# A nanobody against a HigA family antitoxin

The target, a HigA family addiction module antitoxin from Asticcacaulis currens (possibly one domain of it): MERDSAPPIAIAIPGEILLEEFLKPMNIAVEALADQIGHDQCLIDGFIKGQHRLEPDVLISIDRALGLSDGYWSNVQAQHDNHMAKTRSE

The starting nanobody: QVQLQESGGGLVQPGGSLRLSCAASGDLSGVTIMGWYRQAPGHQRELVAVKLNEDSTIYTESVKGRFTISRDNARKMVYLQMNSLKPEDTAVYYCNAAIFRISGLRVRSDSYWGQGTQVTVSS

The two are predicted to dock like this:
């Protein structure tokens, strides 16, 4: 899939990173990941669609399921939050 | 770049067992997740099992309790032990490796596939 280049300095929605860079390359359905980490598929779907944030305990569970360092997803979410707050105030 | 080679397929009777092996070579640096997929004639390729990490494994429902994925990182191998085989398990089985290279918060992902090994379960 071709990615758009040169949007205005956009930080990807954290859930888009999860879907596009992790789940799709592994060919794993969102439902399968949600079941593995013990959370409702709708919660994870909403995160992917940018409809809401996830709480730290959920983010940690995704870190661990994917073998990532603790805090990876919380940092991705925080980076996006800070970017949105900065662009709003400027 | 990564190369994957599957082996261990064959013809087996219902109720039998087979063990598939997948040897990986090339640049496996990064977070590497390996799994097994299958494709029967007239069907799309479907997940069979993926080993996310030492404590986290996903199986498709139809193989739970019968198939076991395992991984030997030192030898760069992933295995699929298939027990209690059924005719509906007949398919070409593919090994997959997804590699995530992370720098700070940026991630680049690549996915690699083997050529497949045929498993046929027939009386």
């Amino acid at each position: 899939m071709e990615r758009d280049s040169a949007p205005p300095i956009a930080i990807a929605i954290p859930g888009e990173i999860l879907l596009e860079e992790f789940l799709k390359p592994m060919n794993i359905a969102v439902e399968a990941l949600a079941d593995q980490i013990g959370h409702d598929q709708c919660l994870i779907d909403g995160f992917i669609k940018g409809q809401h944030r996830l709480e730290p305990d959920v983010l940690i569970s995704i870190d661990r399921a994917l073998g990532l360092s603790d805090g990876y997803w919380s940092n991705v979410q925080a980076q996006h939050d800070n970017h949105m707050a900065k662009t709003r105030s400027e | 770049q990564v190369q994957l080679q599957e082996s261990g397929g064959g013809l087996v009777q219902p109720g039998g067992s087979l063990r598939l092996s997948c040897a990986a070579s090339g640049d496996l640096s990064g977070v590497t997740i390996m799994g097994w997929y299958r494709q029967a004639p007239g069907h799309q390729r479907e997940l069979v099992a993926v080993k996310l990490n030492e404590d986290s494994t996903i199986y498709t429902e139809s193989v739970k309790g019968r198939f076991t994925i395992s991984r030997d990182n030192a030898r760069k191998m992933v295995y699929l032990q298939m027990n209690s085989l059924k005719p509906e398990d007949t398919a070409v089985y593919y090994c997959n490796a997804a590699i995530f290279r992370i720098s700070g918060l940026r991630v680049r992902s690549d996915s690699y596939w083997g050529q497949g090994t045929q498993v046929t379960v027939s009386s």

The site is largely helical. One stretch of the target supplies Glu21, Phe22, Pro25 and Met26, followed by Asn27 and Ile28 in a loop. The nanobody's CDR2 meets target Ile28, Ala32, Gln36, Arg64 and Ala65, while CDR3 runs along the Glu21 stretch and reaches the helix carrying Tyr72, Asn75, Val76 and Gln79. Numbering is sequential along each chain, with no antibody scheme applied.

All structures and outcomes here are computed, plausible but untested by experiment. Each mutant is compared with the template, the best design so far, initially the starting nanobody.

## The CDR loops

With p.Leu105His, computed binding goes down sharply. The nanobody's Leu105 lies against target Tyr72, Asn75, Val76 and Gln79, and its backbone hydrogen-bonds to Tyr72. The mutant cannot be placed reliably, suggesting that a flat, polar imidazole is a poor substitute for an aliphatic group on this helix.

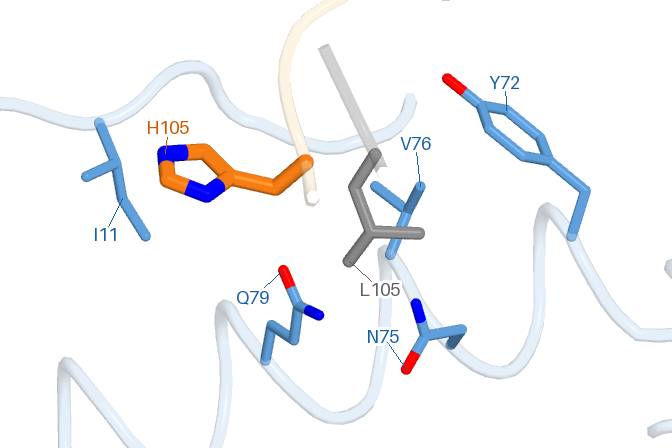
The p.Leu105His mutation near target Tyr72, Asn75, Val76 and Gln79, with the old side chain gray, the new one orange and target residues blue. Dashes in these pictures mark polar contacts in a single prediction; only those that persist from model to model count as bonds in the text.

The pair p.Asn53His/p.Ile58Leu also sends computed binding far down. In CDR2, Asn53 hydrogen-bonds to the backbone of target Arg64 and Ala65, while Ile58 rests on Ile28, Ala32 and Gln36. No convincing complex emerges. Histidine may be too bulky to approach that backbone, or leucine's different branching may spoil the fit.

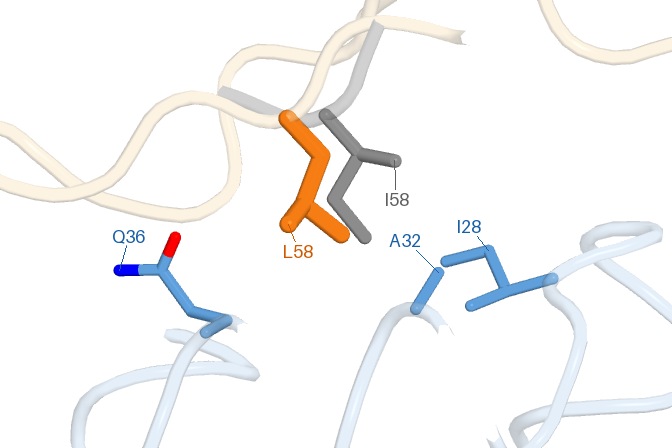
The p.Ile58Leu mutation beside target Ile28, Ala32 and Gln36.

Computed binding drops steeply for p.Ile33Met/p.Phe100Lys. Ile33 in CDR1 and Phe100 in CDR3 both touch target Met26, with the phenyl ring also covering Glu21 and Phe22. The mutant's position is uncertain. Lysine might pair with Glu21, but it puts a charge on an otherwise greasy patch; methionine could contribute to the loss too.

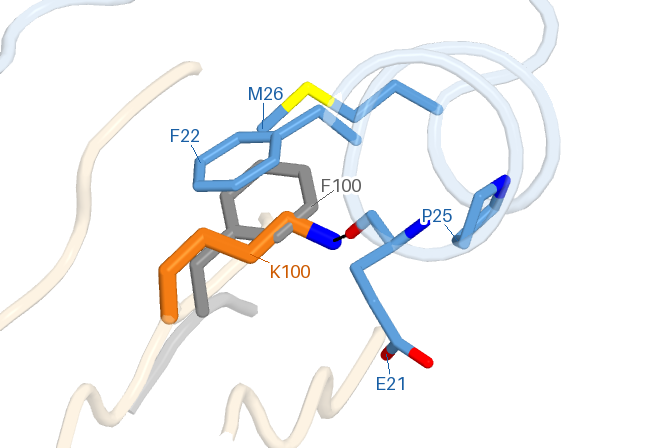
The p.Phe100Lys mutation with target Glu21, Phe22, Pro25 and Met26.

Next is p.Leu52Ile/p.Leu105Asp, and computed binding goes down heavily. Leu52 of CDR2 sits against target Met26 and Ala65, and Leu105 against the Tyr72 helix. The mutant has no dependable binding mode. A carboxylate is costly to desolvate beside target Val76, though moving the branch point at 52 may matter as well.

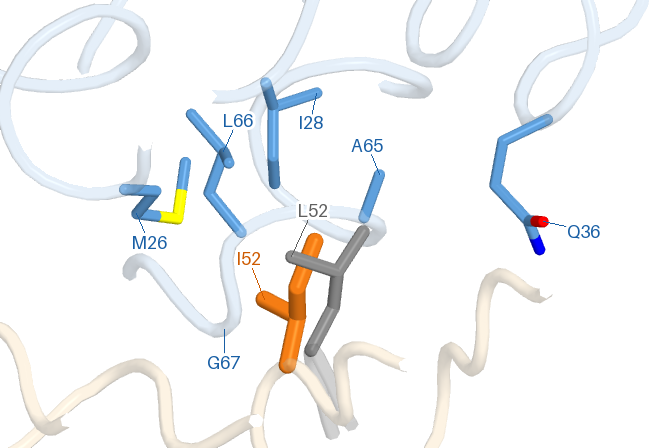
The p.Leu52Ile mutation near target Met26, Ile28 and Ala65, with the mutant overlaid on the earlier pose.

## The patch around target Ile28

Combining p.Ile33Met/p.Ile58Leu takes computed binding far below the template's. The two isoleucines cover target Met26 and the Ile28 patch respectively, and without them the docking becomes uncertain. Both replacements are hydrophobic but lack β-branching, so shape appears to count in at least one of these places.

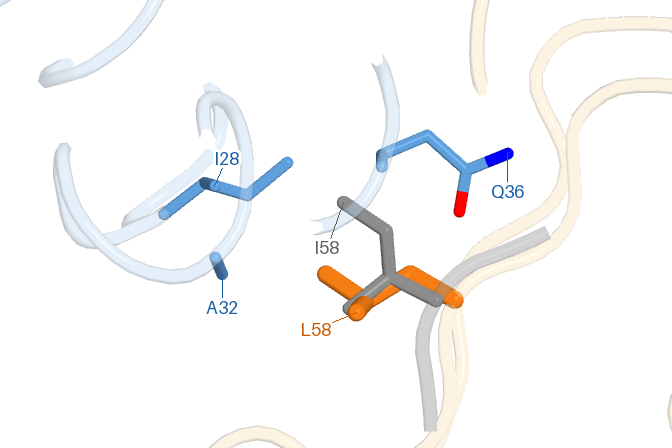
The p.Ile58Leu mutation by target Ile28, Ala32 and Gln36, superposed on the earlier pose.

For p.Val50Leu/p.Ile58Phe, computed binding again falls a long way. Val50 and Ile58 of CDR2 share target Ile28 as a partner, and the mutant finds no well-defined orientation. Enlarging both at once plausibly overfills the space around it.

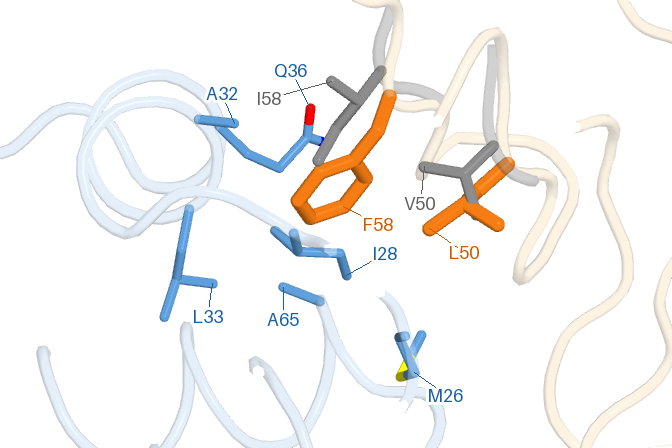
The p.Val50Leu/p.Ile58Phe pair near target Ile28, Ala32, Leu33 and Gln36.

On its own, p.Ile58Asn brings computed binding down markedly. The isoleucine's contacts with target Ile28, Ala32 and Gln36 give way to no trustworthy arrangement. An amide could in principle hydrogen-bond to Gln36, but the nonpolar cover over Ile28 and Ala32 seems to matter more.

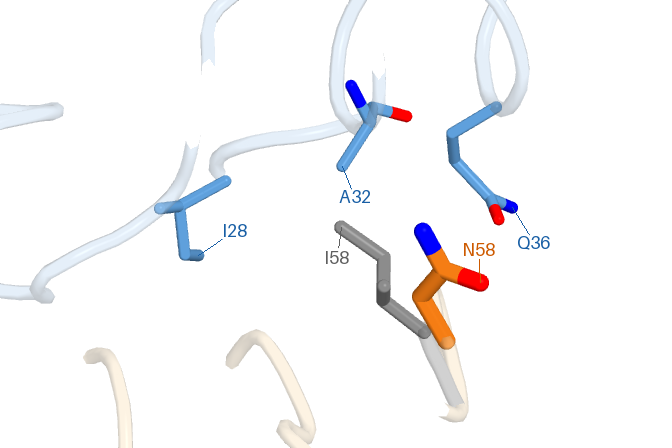
The p.Ile58Asn mutation facing target Ile28, Ala32 and Gln36, laid onto the earlier pose.

## CDR3 along the Glu21 helix

The single mutation p.Phe100Pro makes computed binding go down sharply. It removes the nanobody's aromatic contact with target Glu21, Phe22 and Met26, and the complex is no longer well determined. Proline has little reach and restricts the backbone, so it may both leave a cavity and distort CDR3.

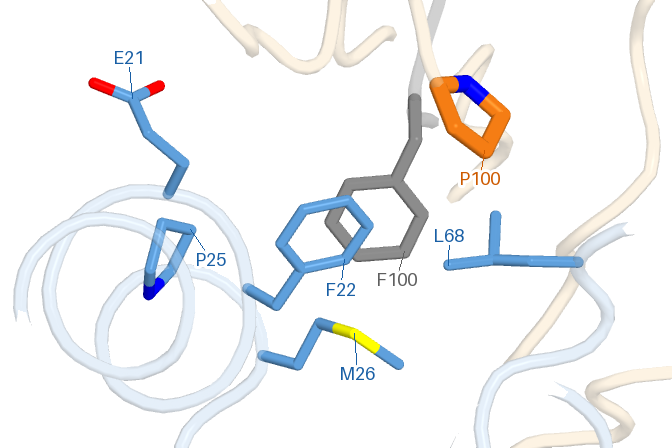
The p.Phe100Pro mutation among target Glu21, Phe22, Pro25, Met26 and Leu68.

With p.Phe100Gly/p.Ser109Gly, the drop in computed binding is also large. Besides the ring at 100, this removes the CDR3 serine that hydrogen-bonds to the side chain and backbone of target Glu21 and touches Pro25. No reliable placement results. Two glycines offer almost no packing surface and probably loosen the loop.

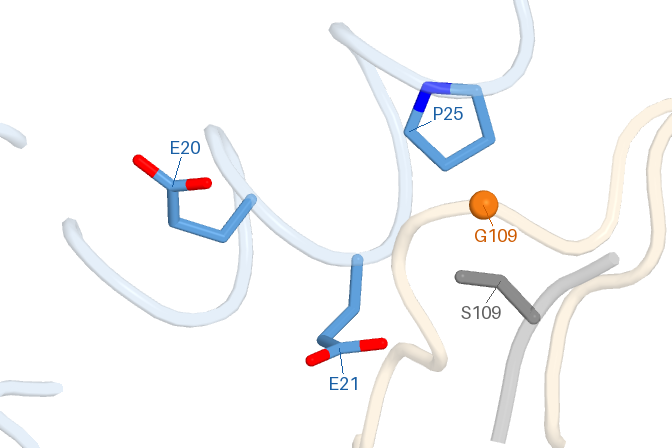
The p.Ser109Gly mutation near target Glu20, Glu21 and Pro25, overlaid on the earlier pose.

## CDR2 and the edges of the site

The pair p.Asn53Ser/p.Ser56Ala makes computed binding go up. Ser53 keeps the asparagine's hydrogen bonds to the backbone of target Arg64 and Ala65. At 56, a hydrogen bond to target Gln36 is exchanged for packing against Gln36 and Ala65, while elsewhere the nanobody's Ser109 stops packing on Glu21. Smaller side chains may let this turn sit more snugly, although neither mutation can be credited alone. This mutant becomes the template.

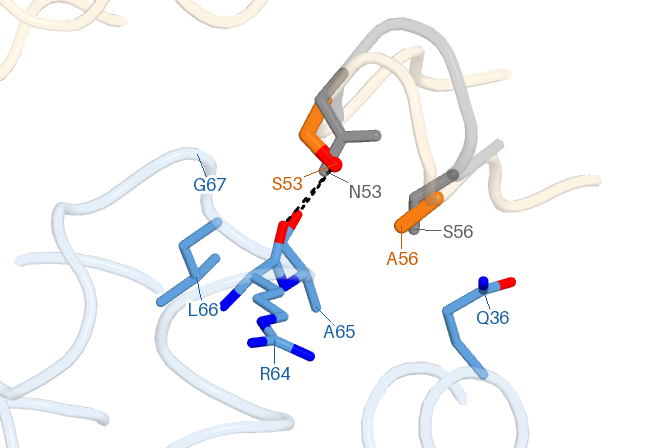
The p.Asn53Ser/p.Ser56Ala pair with target Gln36, Arg64, Ala65, Leu66 and Gly67.

On this background, p.Leu52Asp/p.Thr57Tyr drives computed binding far down. Leu52 leans on target Met26, whereas its CDR2 neighbour Thr57 only grazes Gln36. The mutant cannot be docked with any certainty. A charge against methionine is the likelier problem, but the tyrosine's bulk cannot be excluded.

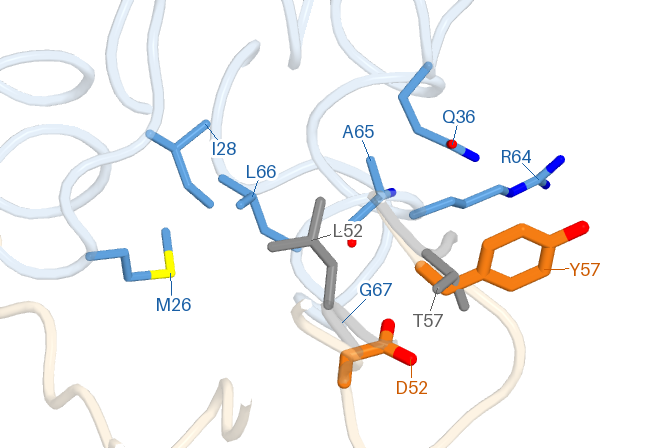
The p.Leu52Asp/p.Thr57Tyr pair near target Met26, Ile28, Gln36 and Ala65, superposed on the earlier pose.

Computed binding is essentially unchanged by p.Ser103Arg. Neither serine nor arginine at this CDR3 position makes a lasting contact with the target, which presumably explains why a large charged group is tolerated. The template keeps its serine.

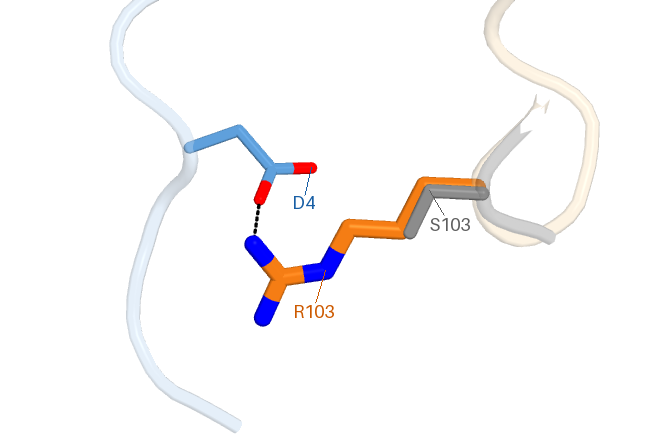
The p.Ser103Arg mutation with target Asp4.

For p.Leu52Val/p.Ser109Ala, computed binding goes down substantially. In this template Leu52 touches target Met26, and Ser109 merely brushes Glu21 and Pro25. The mutant's docking is unresolved. Valine may be too short to reach the methionine, though the lost hydroxyl at 109 could also play a part.

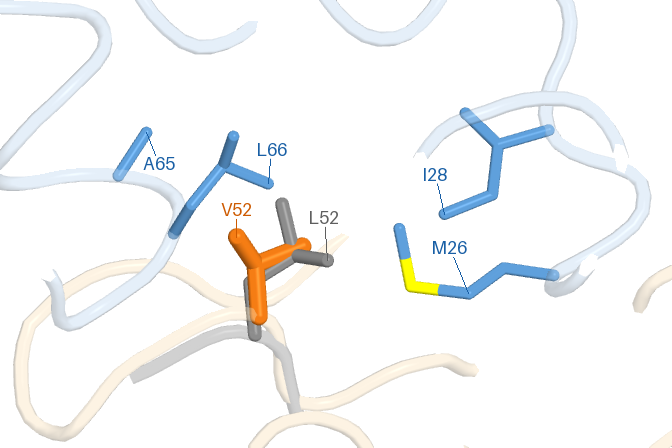
The p.Leu52Val mutation near target Met26, Ile28, Ala65 and Leu66, laid onto the earlier pose.

With p.Leu52Phe/p.Thr57Arg, computed binding falls steeply too. Larger residues replace the leucine on target Met26 and the threonine at the fringe of Gln36, and no credible complex forms. The ring is hydrophobic but may not fit leucine's space, and the arginine's share is unknown.

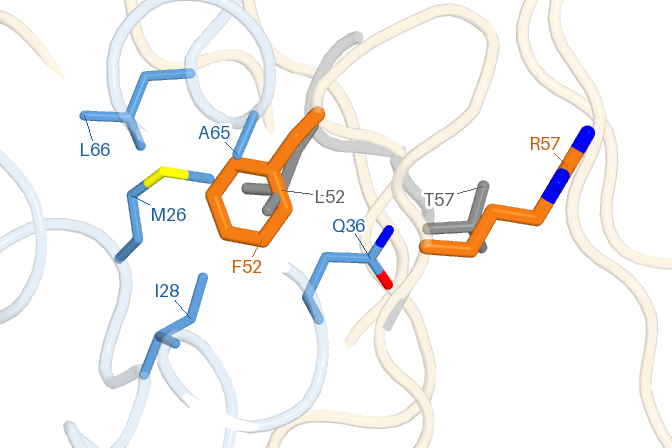
The p.Leu52Phe/p.Thr57Arg pair beside target Met26, Ile28, Gln36, Ala65 and Leu66.

## Around target Pro25 and Met26

The mutation p.Ser111Ile sends computed binding up by a large margin. Ser111, late in CDR3, makes only glancing contact with target Pro25 in the template, whereas isoleucine packs against it. The nanobody's Ala98 also comes into contact with Met26. Proline's ring is a nonpolar surface, and covering it probably seats this part of CDR3 more firmly. Ile111 joins the template.

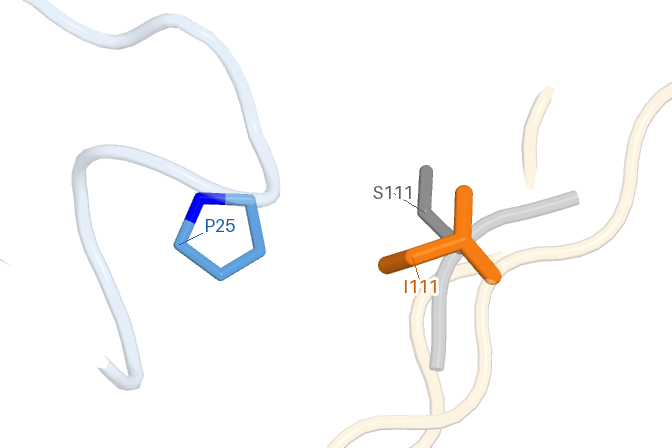
The p.Ser111Ile mutation next to target Pro25.

With p.Ile33Val, computed binding holds about level. Valine touches target Met26 as isoleucine does, so the extra carbon in this CDR1 residue seems dispensable when the β-branched shape is kept. The template retains Ile33.

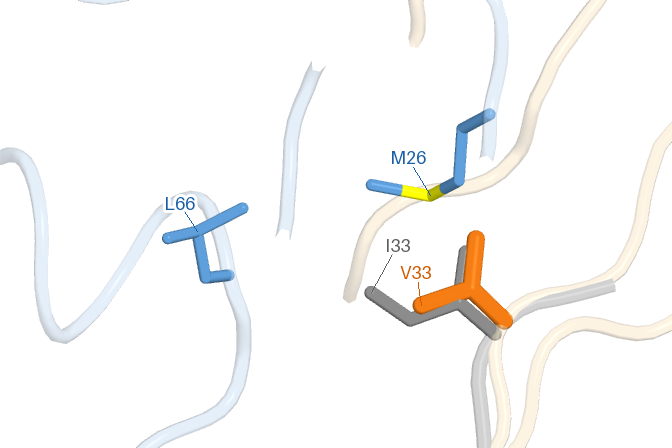
The p.Ile33Val mutation with target Met26 and Leu66.

## The CDR2 turn and the CDR3 loop

Computed binding goes far down with p.Ser53Asp/p.Asp55Leu. In the template, Ser53 hydrogen-bonds to the backbone of target Arg64 and Ala65, and Asp55 hardly reaches Gln36. The mutant lacks a clear binding mode. Serine and asparagine can both donate hydrogen bonds to carbonyls, which aspartate would repel; alternatively, leucine at 55 may upset the turn.

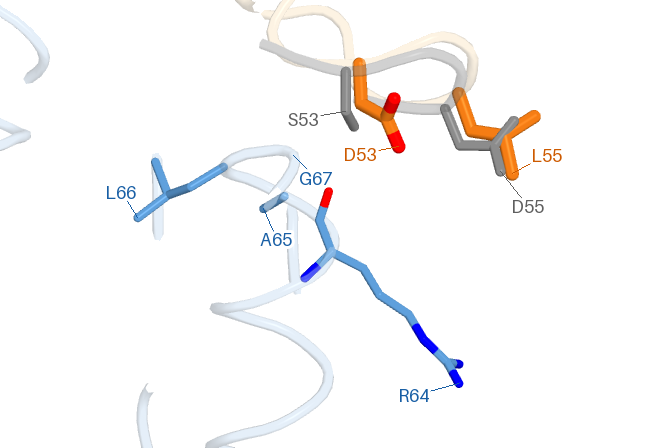
The p.Ser53Asp/p.Asp55Leu pair near target Arg64, Ala65, Leu66 and Gly67.

The combination p.Leu52Val/p.Arg106Thr lowers computed binding greatly. Val52 loses leucine's contact with target Met26 and only skims Arg64 through Gly67, while CDR3 position 106 stays free of stable contacts. The nanobody's Ser53 loses its hydrogen bonds, and its Val31 leaves target Leu68. New contacts form, from Ile58 to target Gln36 and a backbone hydrogen bond between Arg45 and target Asn27, but nanobody Glu61 ends up near the like charge of target Asp35. The interface appears to shift, plausibly because of the shorter residue at 52, though that mutation is not isolated.

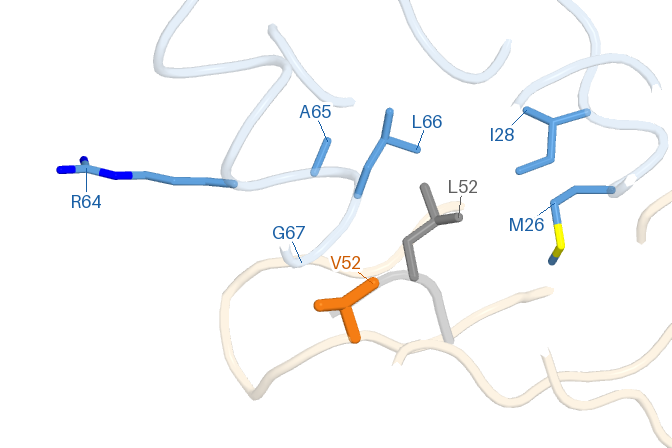
The p.Leu52Val mutation with target Met26, Ile28 and Arg64 through Gly67.

With p.Leu105Val/p.Ser109Thr, computed binding goes up. Val105 keeps the backbone hydrogen bond to target Tyr72 and the contacts with Asn75 and Val76, but no longer packs on Tyr72 or Gln79. Thr109 turns serine's faint touch into a hydrogen bond to the backbone of target Glu21 and packing on Pro25. Threonine's combination of hydroxyl and methyl offers a reasonable explanation, but the two mutations are not separated. Both are kept.

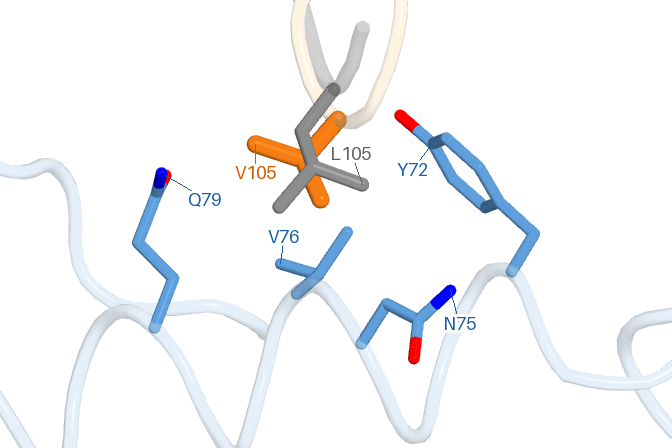
The p.Leu105Val mutation against target Tyr72, Asn75, Val76 and Gln79.

## The interface as a whole

The best design carries p.Asn53Ser/p.Ser56Ala/p.Leu105Val/p.Ser109Thr/p.Ser111Ile. Its computed binding is far above that of the starting nanobody, and its interface is predicted with confidence.

Its sequence: QVQLQESGGGLVQPGGSLRLSCAASGDLSGVTIMGWYRQAPGHQRELVAVKLSEDATIYTESVKGRFTISRDNARKMVYLQMNSLKPEDTAVYYCNAAIFRISGVRVRTDIYWGQGTQVTVSS

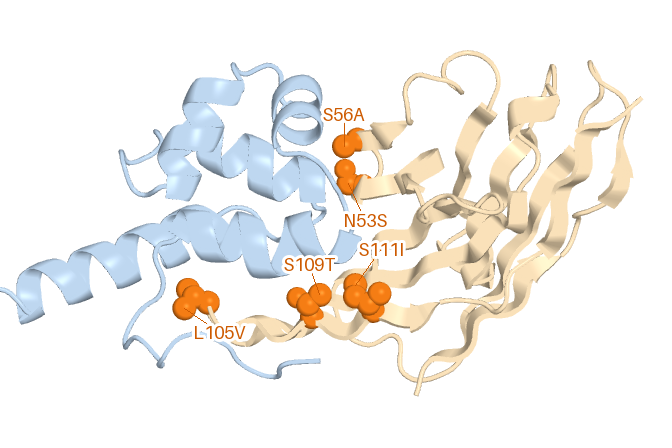
The final complex, with the target pale blue, the nanobody pale orange and side chains that differ from the start as orange spheres.

The predictions favor close-fitting hydrophobic cover over target Phe22, Pro25, Met26 and Ile28. On the nanobody, that means phenylalanine at 100, leucine at 52, isoleucine at 58, and isoleucine or valine at 33, with framework Tyr37 hydrogen-bonding to the Met26 backbone. The clearest gain from a single mutation comes from isoleucine at 111, over Pro25. Against the target's Tyr72 helix, the preference is for aliphatic residues: Ile102, and valine or leucine at 105.

Around this core, the predictions favor small, neutral side chains: serine at 53 and threonine at 109 to hydrogen-bond with the target's backbone, and alanine at 56 against Gln36 and Ala65. They argue against polar or charged residues at 52, 58, 100 and 105, proline or glycine at 100, and extra bulk around target Ile28, although much of that evidence comes from paired mutations. Even conservative swaps at 52 and 58 appear only in mutants with much weaker computed binding, so those positions are best left as they are.